A leucine on one of the target's helices, next to a histidine and a turn away from an arginine, gives this largely polar site a distinctive greasy patch. The target is a DUF2344 domain-containing protein from Clostridia, possibly just one domain of it, and its partner is a helical minibinder of 63 residues.

Target sequence: MKLRMKFNKGRPVMFISHLDMIRTFERSFRRADLPLAFTQGFNPRPRISFTPALSVGITSSSEYMDVEFEETVSPEDAVTRLNAVLPEGIQIIKAETADNKIPLSVVNAATYMVKTALDEENPDELEKAINNLLNREEIIIEKSTKSGAKSVNIAPFIYNMKLLSNTNGTADICMEVSIGQQGSASPKLIIFELEKLLAKKLEIVSTHREEIFYLNENNKILPL

Starting binder: MDVLDIVEKYADEDELEEELSFVYNKMYESDEFAEEIIEALYILAENGDRDKYKEVLEKYKNR

The predicted pose of the binder on its target:
Amino acid sequence: MKLRMKFNKGRPVMFISHLDMIRTFERSFRRADLPLAFTQGFNPRPRISFTPALSVGITSSSEYMDVEFEETVSPEDAVTRLNAVLPEGIQIIKAETADNKIPLSVVNAATYMVKTALDEENPDELEKAINNLLNREEIIIEKSTKSGAKSVNIAPFIYNMKLLSNTNGTADICMEVSIGQQGSASPKLIIFELEKLLAKKLEIVSTHREEIFYLNENNKILPL
Amino acid sequence: MDVLDIVEKYADEDELEEELSFVYNKMYESDEFAEEIIEALYILAENGDRDKYKEVLEKYKNR
């Protein structure tokens, strides 16, 4: 049987890697005495899959995994047992049977809330910079890789940005972006581009992933 | 040495989380990928040769 579980990643654990999160969950299923299924072959692996990784230093209220069990397990019992052994900062929010739901592998979009510190005397300048960035056809980022320098255009991966508040030296920016294998735009890179437009520092106070979902043309589909 | 440790050691820092996420989930989805990527990662770990690893990643990126 397969369950889909929604979980958070809070401040106590926001700096652990995706691999450490995976291993924490694998260890937690064993500690919770849950009958986790494994792949066949010489190198059996737990039958768990995740939505696209969350970058180190970002918190989230909406991460997902699919877990296969060798036996029927009630969603409520699985949640209770896991939450009893998971470390502080990781909680299963809810679980449902995964049947007839979109595969997690198709999840391709996220909404982030970014809080910045900004010493801006004119509150309209940040909103103008946001609109300028949204209207660009090209936003070229240079990456240093082990194979050499590489140029990437992130403009197609920024779907929307909205300034929600800008008071008392802080600004809250909602960003809707592409995530996953076809390409991504990270909140950190977007803030860096805004800094260029403003010619001012935008210190990131916090970044939170609010939602992840499948975006198919005009349709937004949440995993749960 | 676990193959996921090899990915973590040899991936580019700014792409590590996405690459590890792809490899982990794709090994769950495809036994064929798992066999190919495990072989490629051991070659990478043994002599630093990335060519086969890159080839396998590209082969399965659109499948």
């Amino acid at each position: 049987m397969k369950l889909r579980m929604k979980f958070n990643k809070g401040r106590p654990v926001m700096f652990i890697s995706h691999l450490d999160m995976i291993r924490t969950f694998e260890r937690s299923f064993r500690r919770a005495d849950l009958p986790l299924a494994f792949t066949q072959g010489f190198n059996p692996r737990p039958r768990i899959s995740f939505t696209p990784a969350l970058s180190v230093g970002i918190t989230s209220s909406s991460e997902y995994m699919d877990v296969e069990f060798e036996e029927t397990v009630s969603p409520e019992d699985a949640v209770t047992r896991l939450n009893a052994v998971l470390p502080e900062g990781i909680q299963i929010i809810k679980a449902e049977t995964a049947d007839n739901k979109i595969p997690l592998s198709v999840v391709n979009a996220a909404t982030y809330m970014v809080k910045t510190a900004l010493d801006e005397e004119n509150p309209d300048e940040l909103e103008k910079a946001i609109n300028n960035l949204l209207n660009r056809e090209e936003i070229i980022i240079e990456k240093s890789t082990k194979s050499g320098a590489k140029s990437v255009n992130i403009a197609p991966f920024i779907y929307n940005m909205k300034l929600l508040s800008n008071t008392n030296g802080t600004a809250d920016i909602c960003m809707e972006v592409s995530i996953g294998q076809q390409g991504s735009a990270s909140p950190k890179l977007i803030i860096f581009e805004l800094e260029k437009l403003l010619a001012k520092k935008l210190e990131i106070v916090s970044t939170h992933r609010e939602e992840i979902f499948y975006l198919n043309e005009n349709n937004k589909i949440l995993p749960l | 040495m676990d193959v996921l440790d090899i990915v973590e050691k040899y991936a580019d820092e700014d792409e590590l989380e996405e690459e590890l996420s792809f490899v982990y989930n794709k090994m769950y989805e495809s036994d064929e990928f798992a066999e190919e990527i495990i072989e490629a990662l051991y070659i990478l770990a043994e002599n630093g040769d990335r060519d086969k690893y890159k080839e396998v990643l590209e082969k399965y990126k659109n499948r």

All structures and binding effects here are computed estimates, which only experiments could confirm. Each mutant of the binder is made from, and compared with, the template: the best design up to that point.

Q: What happens with glutamate in place of both Leu4 and Tyr28? Leu4 rests on the target's Leu19, while Tyr28 lies against target Arg47 and Ser49 and hydrogen-bonds to Glu68.

A: This mutant is expected to be a weaker binder, and it cannot be placed reliably on the target. Lost hydrophobic contact or repulsion from target Glu68 could be responsible.

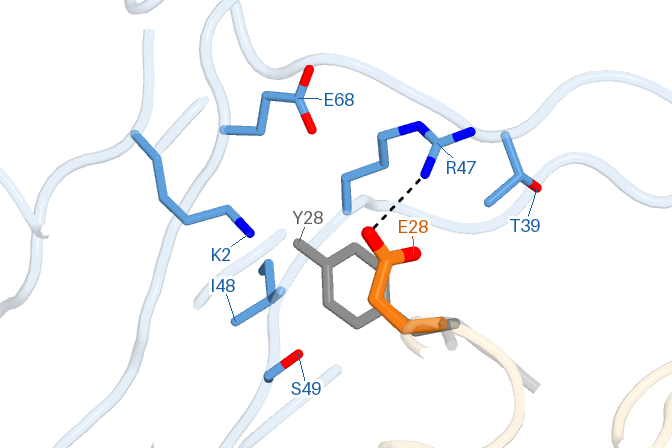
Glutamate (orange) in place of the binder's Tyr28 (gray), with target residues including Arg47, Ser49 and Glu68 in blue. Each close-up shows one of several predicted models, with close polar atoms joined by dashes; the text goes by what most predictions agree on, which may be fewer bonds.

Q: What about glutamine in place of that same Tyr28, with leucine in place of Asp5, which forms a salt bridge to target Arg23?

A: Predicted binding stays about the same. Leu5 meets target Leu19, Gln28 grazes target Thr39 and Arg45 through Ile48, and binder Asp2 also loses its bridge to Arg23. New hydrophobic contact may offset the lost charge pairs.

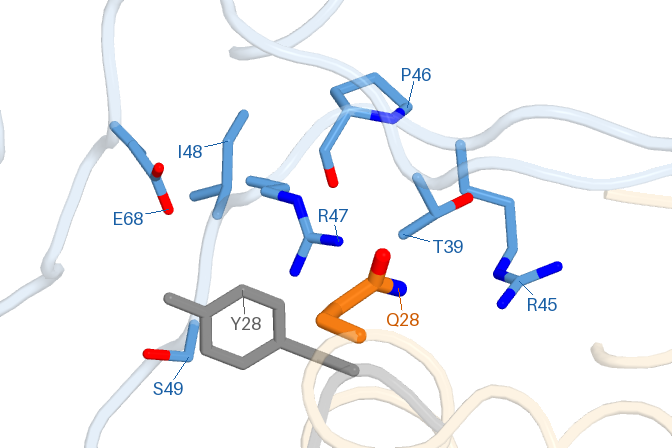
Glutamine in place of Tyr28, with target Thr39, Arg47, Ser49 and Glu68.

Q: Binder Asp2 pairs with target Arg23. What follows from tyrosine in place of Asp2?

A: An equally strong binder is expected, more or less. Tyr2 finds no lasting partner, and hydrogen bonds from binder Glu18 to target Ser184 and binder Tyr24 to target Glu26 disappear. The Asp2 salt bridge seems dispensable here.

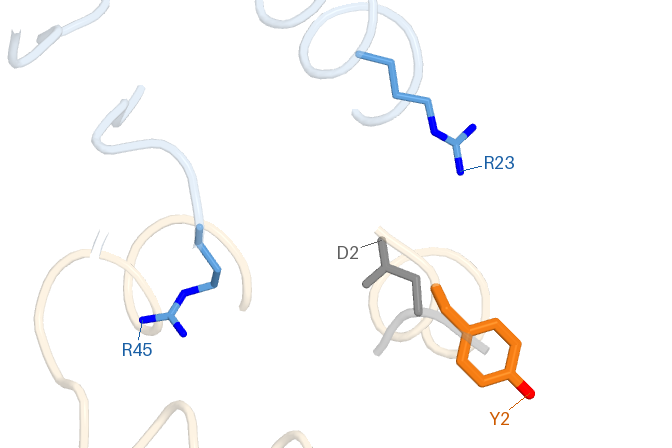
Tyrosine in place of Asp2, with target Arg23 and Arg45.

Q: How do serine in place of Glu8 and lysine in place of Glu17 fare? Glu8 leans on target Leu19, and Glu17 touches target His18 and hydrogen-bonds to its backbone.

A: A weaker binder is expected, with no dependable bound arrangement. Lysine cannot accept a hydrogen bond as glutamate does, a plausible cause, though the serine may contribute.

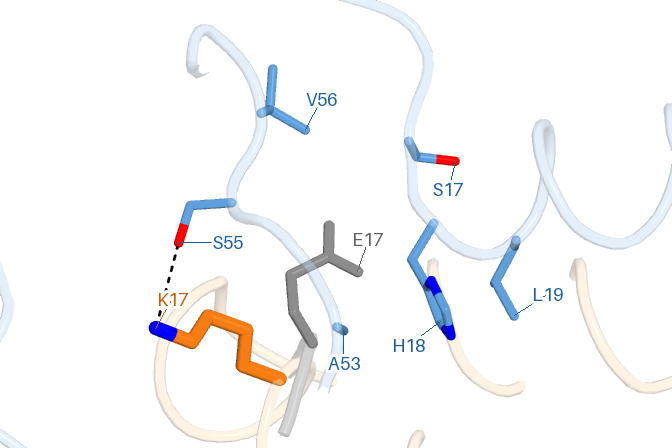
Lysine in place of Glu17, with target Ser17, His18 and Leu19.

Q: What does serine in place of Tyr28 do alone, given the tyrosine's contacts with target Arg47, Ser49 and Glu68?

A: It is expected to make a much stronger binder, which becomes the template. Ser28 sits against target Arg47, hydrogen-bonds to it through its own backbone, and also bonds to the backbone of target Ile48. Binder Asp2, Tyr24 and Ile38 gain contacts with target Arg45, Ile48 and Asn43 respectively, while binder Ser21 and Met27 leave target Ala53 and Arg45. The small side chain probably lets the second helix approach the target's strand closely enough for backbone bonding.

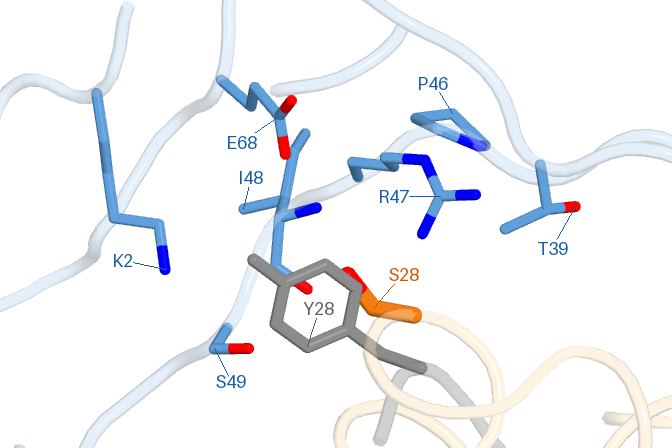
Serine in place of Tyr28, with target Arg47, Ile48, Ser49 and Glu68.

Q: Suppose we have proline in place of Leu4, which contacts target Leu19, and leucine in place of Glu18, which now only skims target Gly180 and Ser184. What then?

A: The mutant is expected to be a much weaker binder, and its position on the target is uncertain. Proline may distort the first helix and its contact with Leu19, but the two substitutions cannot be separated.

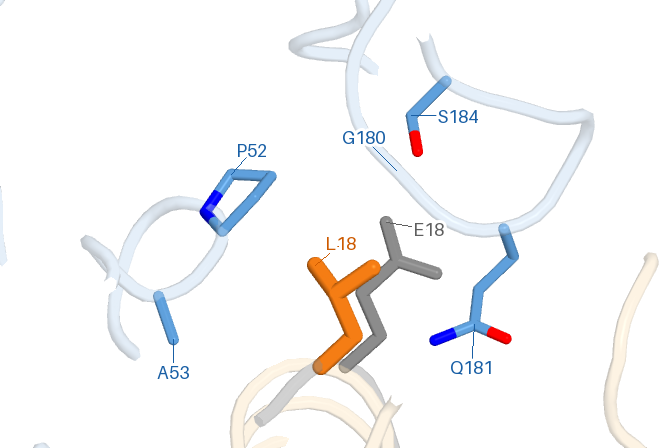
Leucine in place of Glu18, with target Gly180, Gln181 and Ser184.

Q: In the binder's third helix, Ile38 touches target Asn43. What comes of methionine in place of Ile38?

A: Binding is predicted to weaken. Met38 still touches Asn43, and binder Met27 regains target Arg45, so the contacts do not explain the decline.

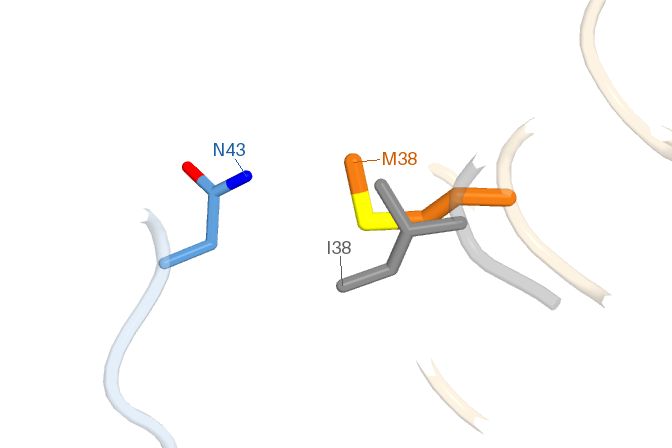
Methionine in place of Ile38, with target Asn43.

Q: What about arginine in place of Ser28 and histidine in place of Glu29? Ser28 bonds to target Arg47 and Ile48, whereas Glu29 hardly reaches target Ser49.

A: A far weaker binder is expected, and no convincing complex emerges. A bulky cation beside target Arg47 could bring crowding and repulsion, although the histidine may share the blame.

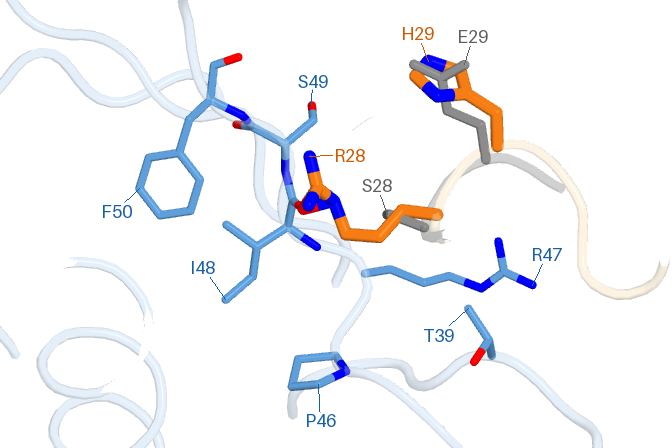
Arginine in place of Ser28 and histidine in place of Glu29, with target Arg47, Ile48 and Ser49.

Q: Leu20, in the binder's second helix, lies against target His18 and Leu19. How does valine in place of Leu20 compare?

A: This mutant is expected to be a stronger binder and takes over as the template. Val20 keeps only Leu19, while binder Glu8 gains a hydrogen bond to target Ser17, and binder Ser21 and Met27 settle against target His18 and Arg45. The shorter side chain may let its neighbours move closer.

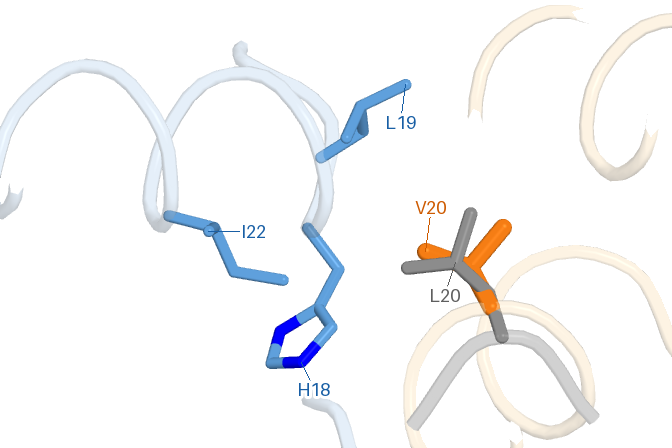
Valine in place of Leu20, with target His18, Leu19 and Ile22.

Q: And leucine in place of Asp14, a loop residue that brushes target Lys143?

A: The prediction is a weaker binder. Leu14 holds no consistent contact, and binder Asp2 loses its salt bridge to target Arg45. An acid probably suits this lysine-bearing edge of the site better than a hydrocarbon does.

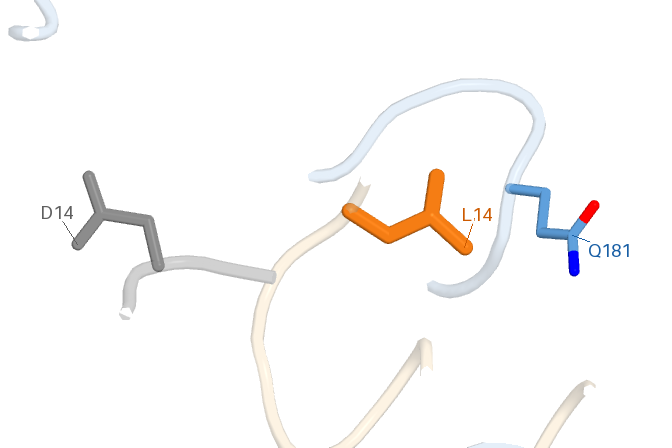
Leucine in place of Asp14, with the old binder overlaid on the new pose and target Gln181 drawn.

Q: What results from valine in place of Asp5 and glutamate in place of Ser21? Asp5 pairs with target Arg23, and Ser21 touches target His18.

A: Together they are expected to give a weaker binder. Val5 scarcely meets target Leu19 and Arg23, though Glu21 contacts target His18, Pro52 and Ala53, and binder Glu17 presses on target His18 and Val56. Binder Asp2 and Ile38 lose target Arg45 and Asn43. The lost salt bridges may outweigh the added packing, but neither substitution is tested alone.

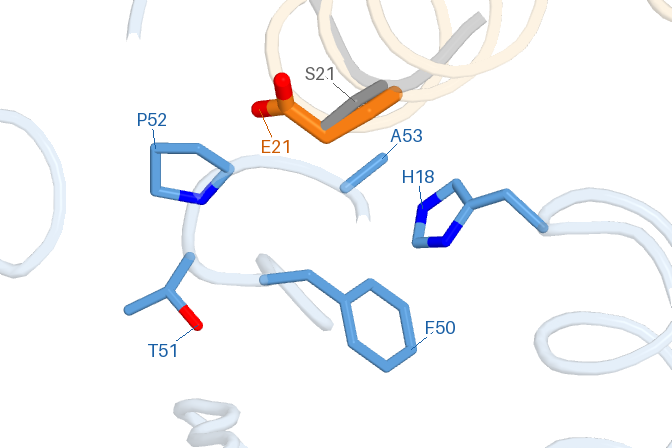
Glutamate in place of Ser21, with target His18, Pro52 and Ala53.

Q: How about lysine in place of Leu16 and aspartate in place of Glu18? Leu16 has no regular target partner, and Glu18 only grazes target Pro52, Ala53, Gly180 and Gln181.

A: A stronger binder is expected, and both substitutions enter the template. Lys16 also lacks a partner, and Asp18 just brushes Ala53. Elsewhere, binder Asp14 gains a salt bridge to target Lys143, while binder Ile38 leaves target Asn43. The benefit looks indirect, perhaps a shift in the preceding loop, and could come from either substitution.

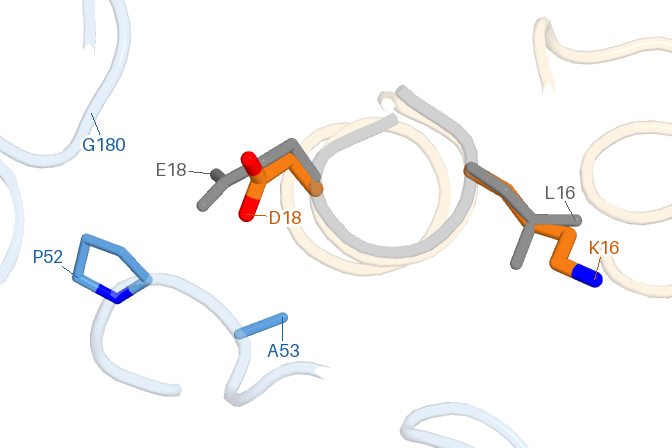
Aspartate in place of Glu18 and lysine in place of Leu16, with target Pro52, Ala53 and Gly180.

Q: Binder Glu17 lies against target Ser17 and His18 and hydrogen-bonds to the His18 backbone. What does isoleucine in place of Glu17 do?

A: It is expected to make a much weaker binder. Ile17 rests on target Ala53 and Ser55 instead. Binder Ser21 loses its packing and hydrogen bond with His18, and the bridge to target Lys143 breaks, although binder Ile38 regains target Asn43. The carboxylate likely anchors this end of the helix.

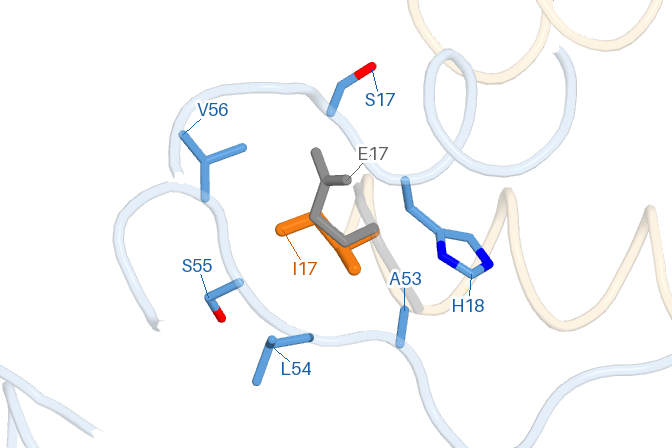
Isoleucine in place of Glu17, with target Ser17, His18, Ala53 and Ser55.

Q: And proline in place of Glu17, starting from those same contacts?

A: This too is expected to be a weaker binder, by a smaller margin. Pro17 only skims target His18 and Ala53, and binder Ser21 loses its hydrogen bond to His18. Like isoleucine, proline has no side-chain group to bond to the target backbone, which probably explains the loss.

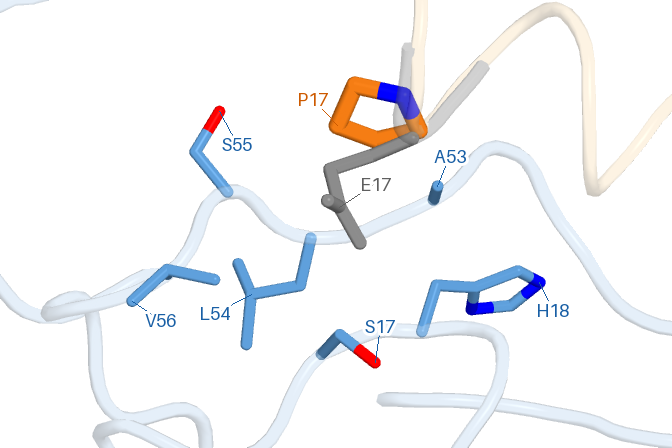
Proline in place of Glu17, with target Ser17, His18 and Ala53.

Q: What happens with tyrosine in place of Phe22, whose ring sits against target Gln181?

A: Expected binding is essentially unchanged. Tyr22 keeps the contact, suggesting that the added hydroxyl matters little.

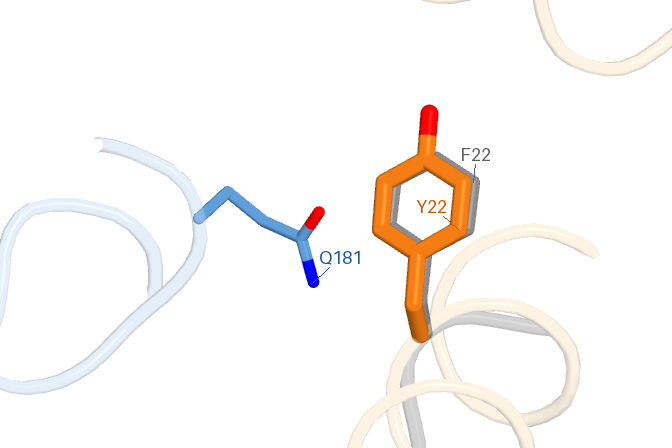
Tyrosine in place of Phe22, with target Gln181.

Q: Asp12, in a binder loop, nestles against target Thr145 and Lys146 and hydrogen-bonds to the Lys146 backbone. How does glutamine in place of Asp12 fare?

A: A much weaker binder is expected. Gln12 keeps no stable contact, the bridge to target Lys143 goes, and binder Glu17 and Ser21 lose their hydrogen bonds to target His18. New bonds join binder Glu17 to target Ser55 and binder Asp18 to the backbones of target Ala53 and Gly180. The binder seems to slip without the short, charged side chain holding its loop.

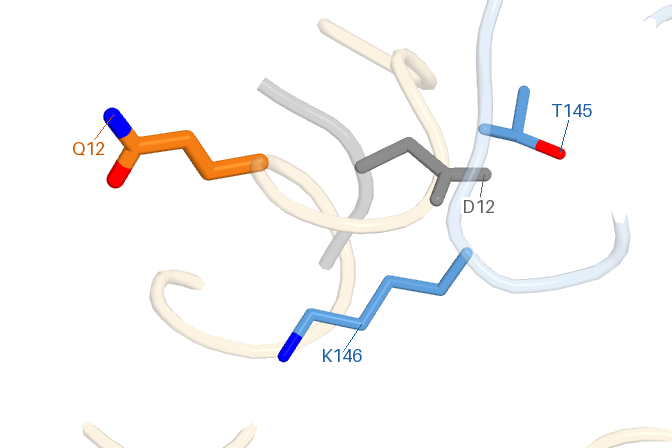
Glutamine in place of Asp12, with target Thr145 and Lys146.

Q: What about glutamate in place of Ala11, a loop residue in faint contact with target Lys146?

A: The mutant is expected to be a weaker binder. Despite the opposite charges, Glu11 still only grazes Lys146, and binder Ser21 loses its hydrogen bond to target His18. The local contacts offer no clear reason.

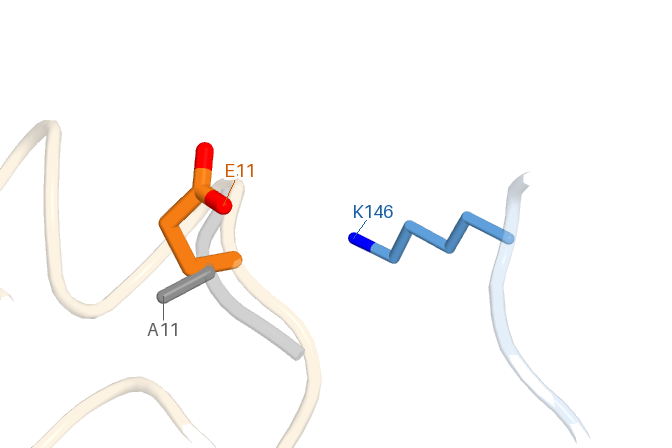
Glutamate in place of Ala11, with target Lys146.

The best design overall carries lysine in place of Leu16, aspartate in place of Glu18, valine in place of Leu20 and serine in place of Tyr28. It is expected to be a much stronger binder than the start, and its interface is modelled with confidence.

Final binder: MDVLDIVEKYADEDEKEDEVSFVYNKMSESDEFAEEIIEALYILAENGDRDKYKEVLEKYKNR

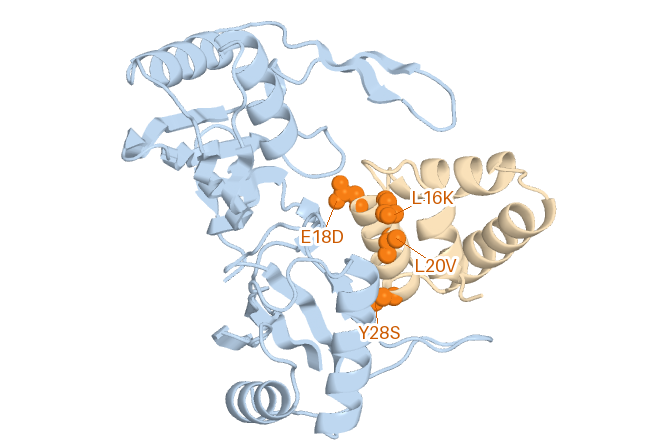
The whole final complex, with the target pale blue, the binder pale orange and the side chains that differ from the start as orange spheres.

Against this target, the predictions favor side chains that hydrogen-bond to its backbone: binder Asp12 to target Lys146, binder Glu17 to target His18, and a small serine at binder position 28 to target Ile48. They also favor covering target Leu19 with binder Leu4 and a compact Val20, and keeping an acid at binder position 14 near target Lys143. Binder Lys16 and Asp18 are favored as a pair, and either phenylalanine or tyrosine serves at position 22. Binder Tyr24 and Asn25 line the region around target Phe50, though no mutant tests them, while the salt bridges to target Arg23 appear more negotiable.

The predictions argue against replacing the binder's acids at positions 12, 14 and 17, against bulk at 28, and against glutamate at 11 or methionine at 38. Proline or glutamate at 4 also looks risky, though each appears only alongside another substitution.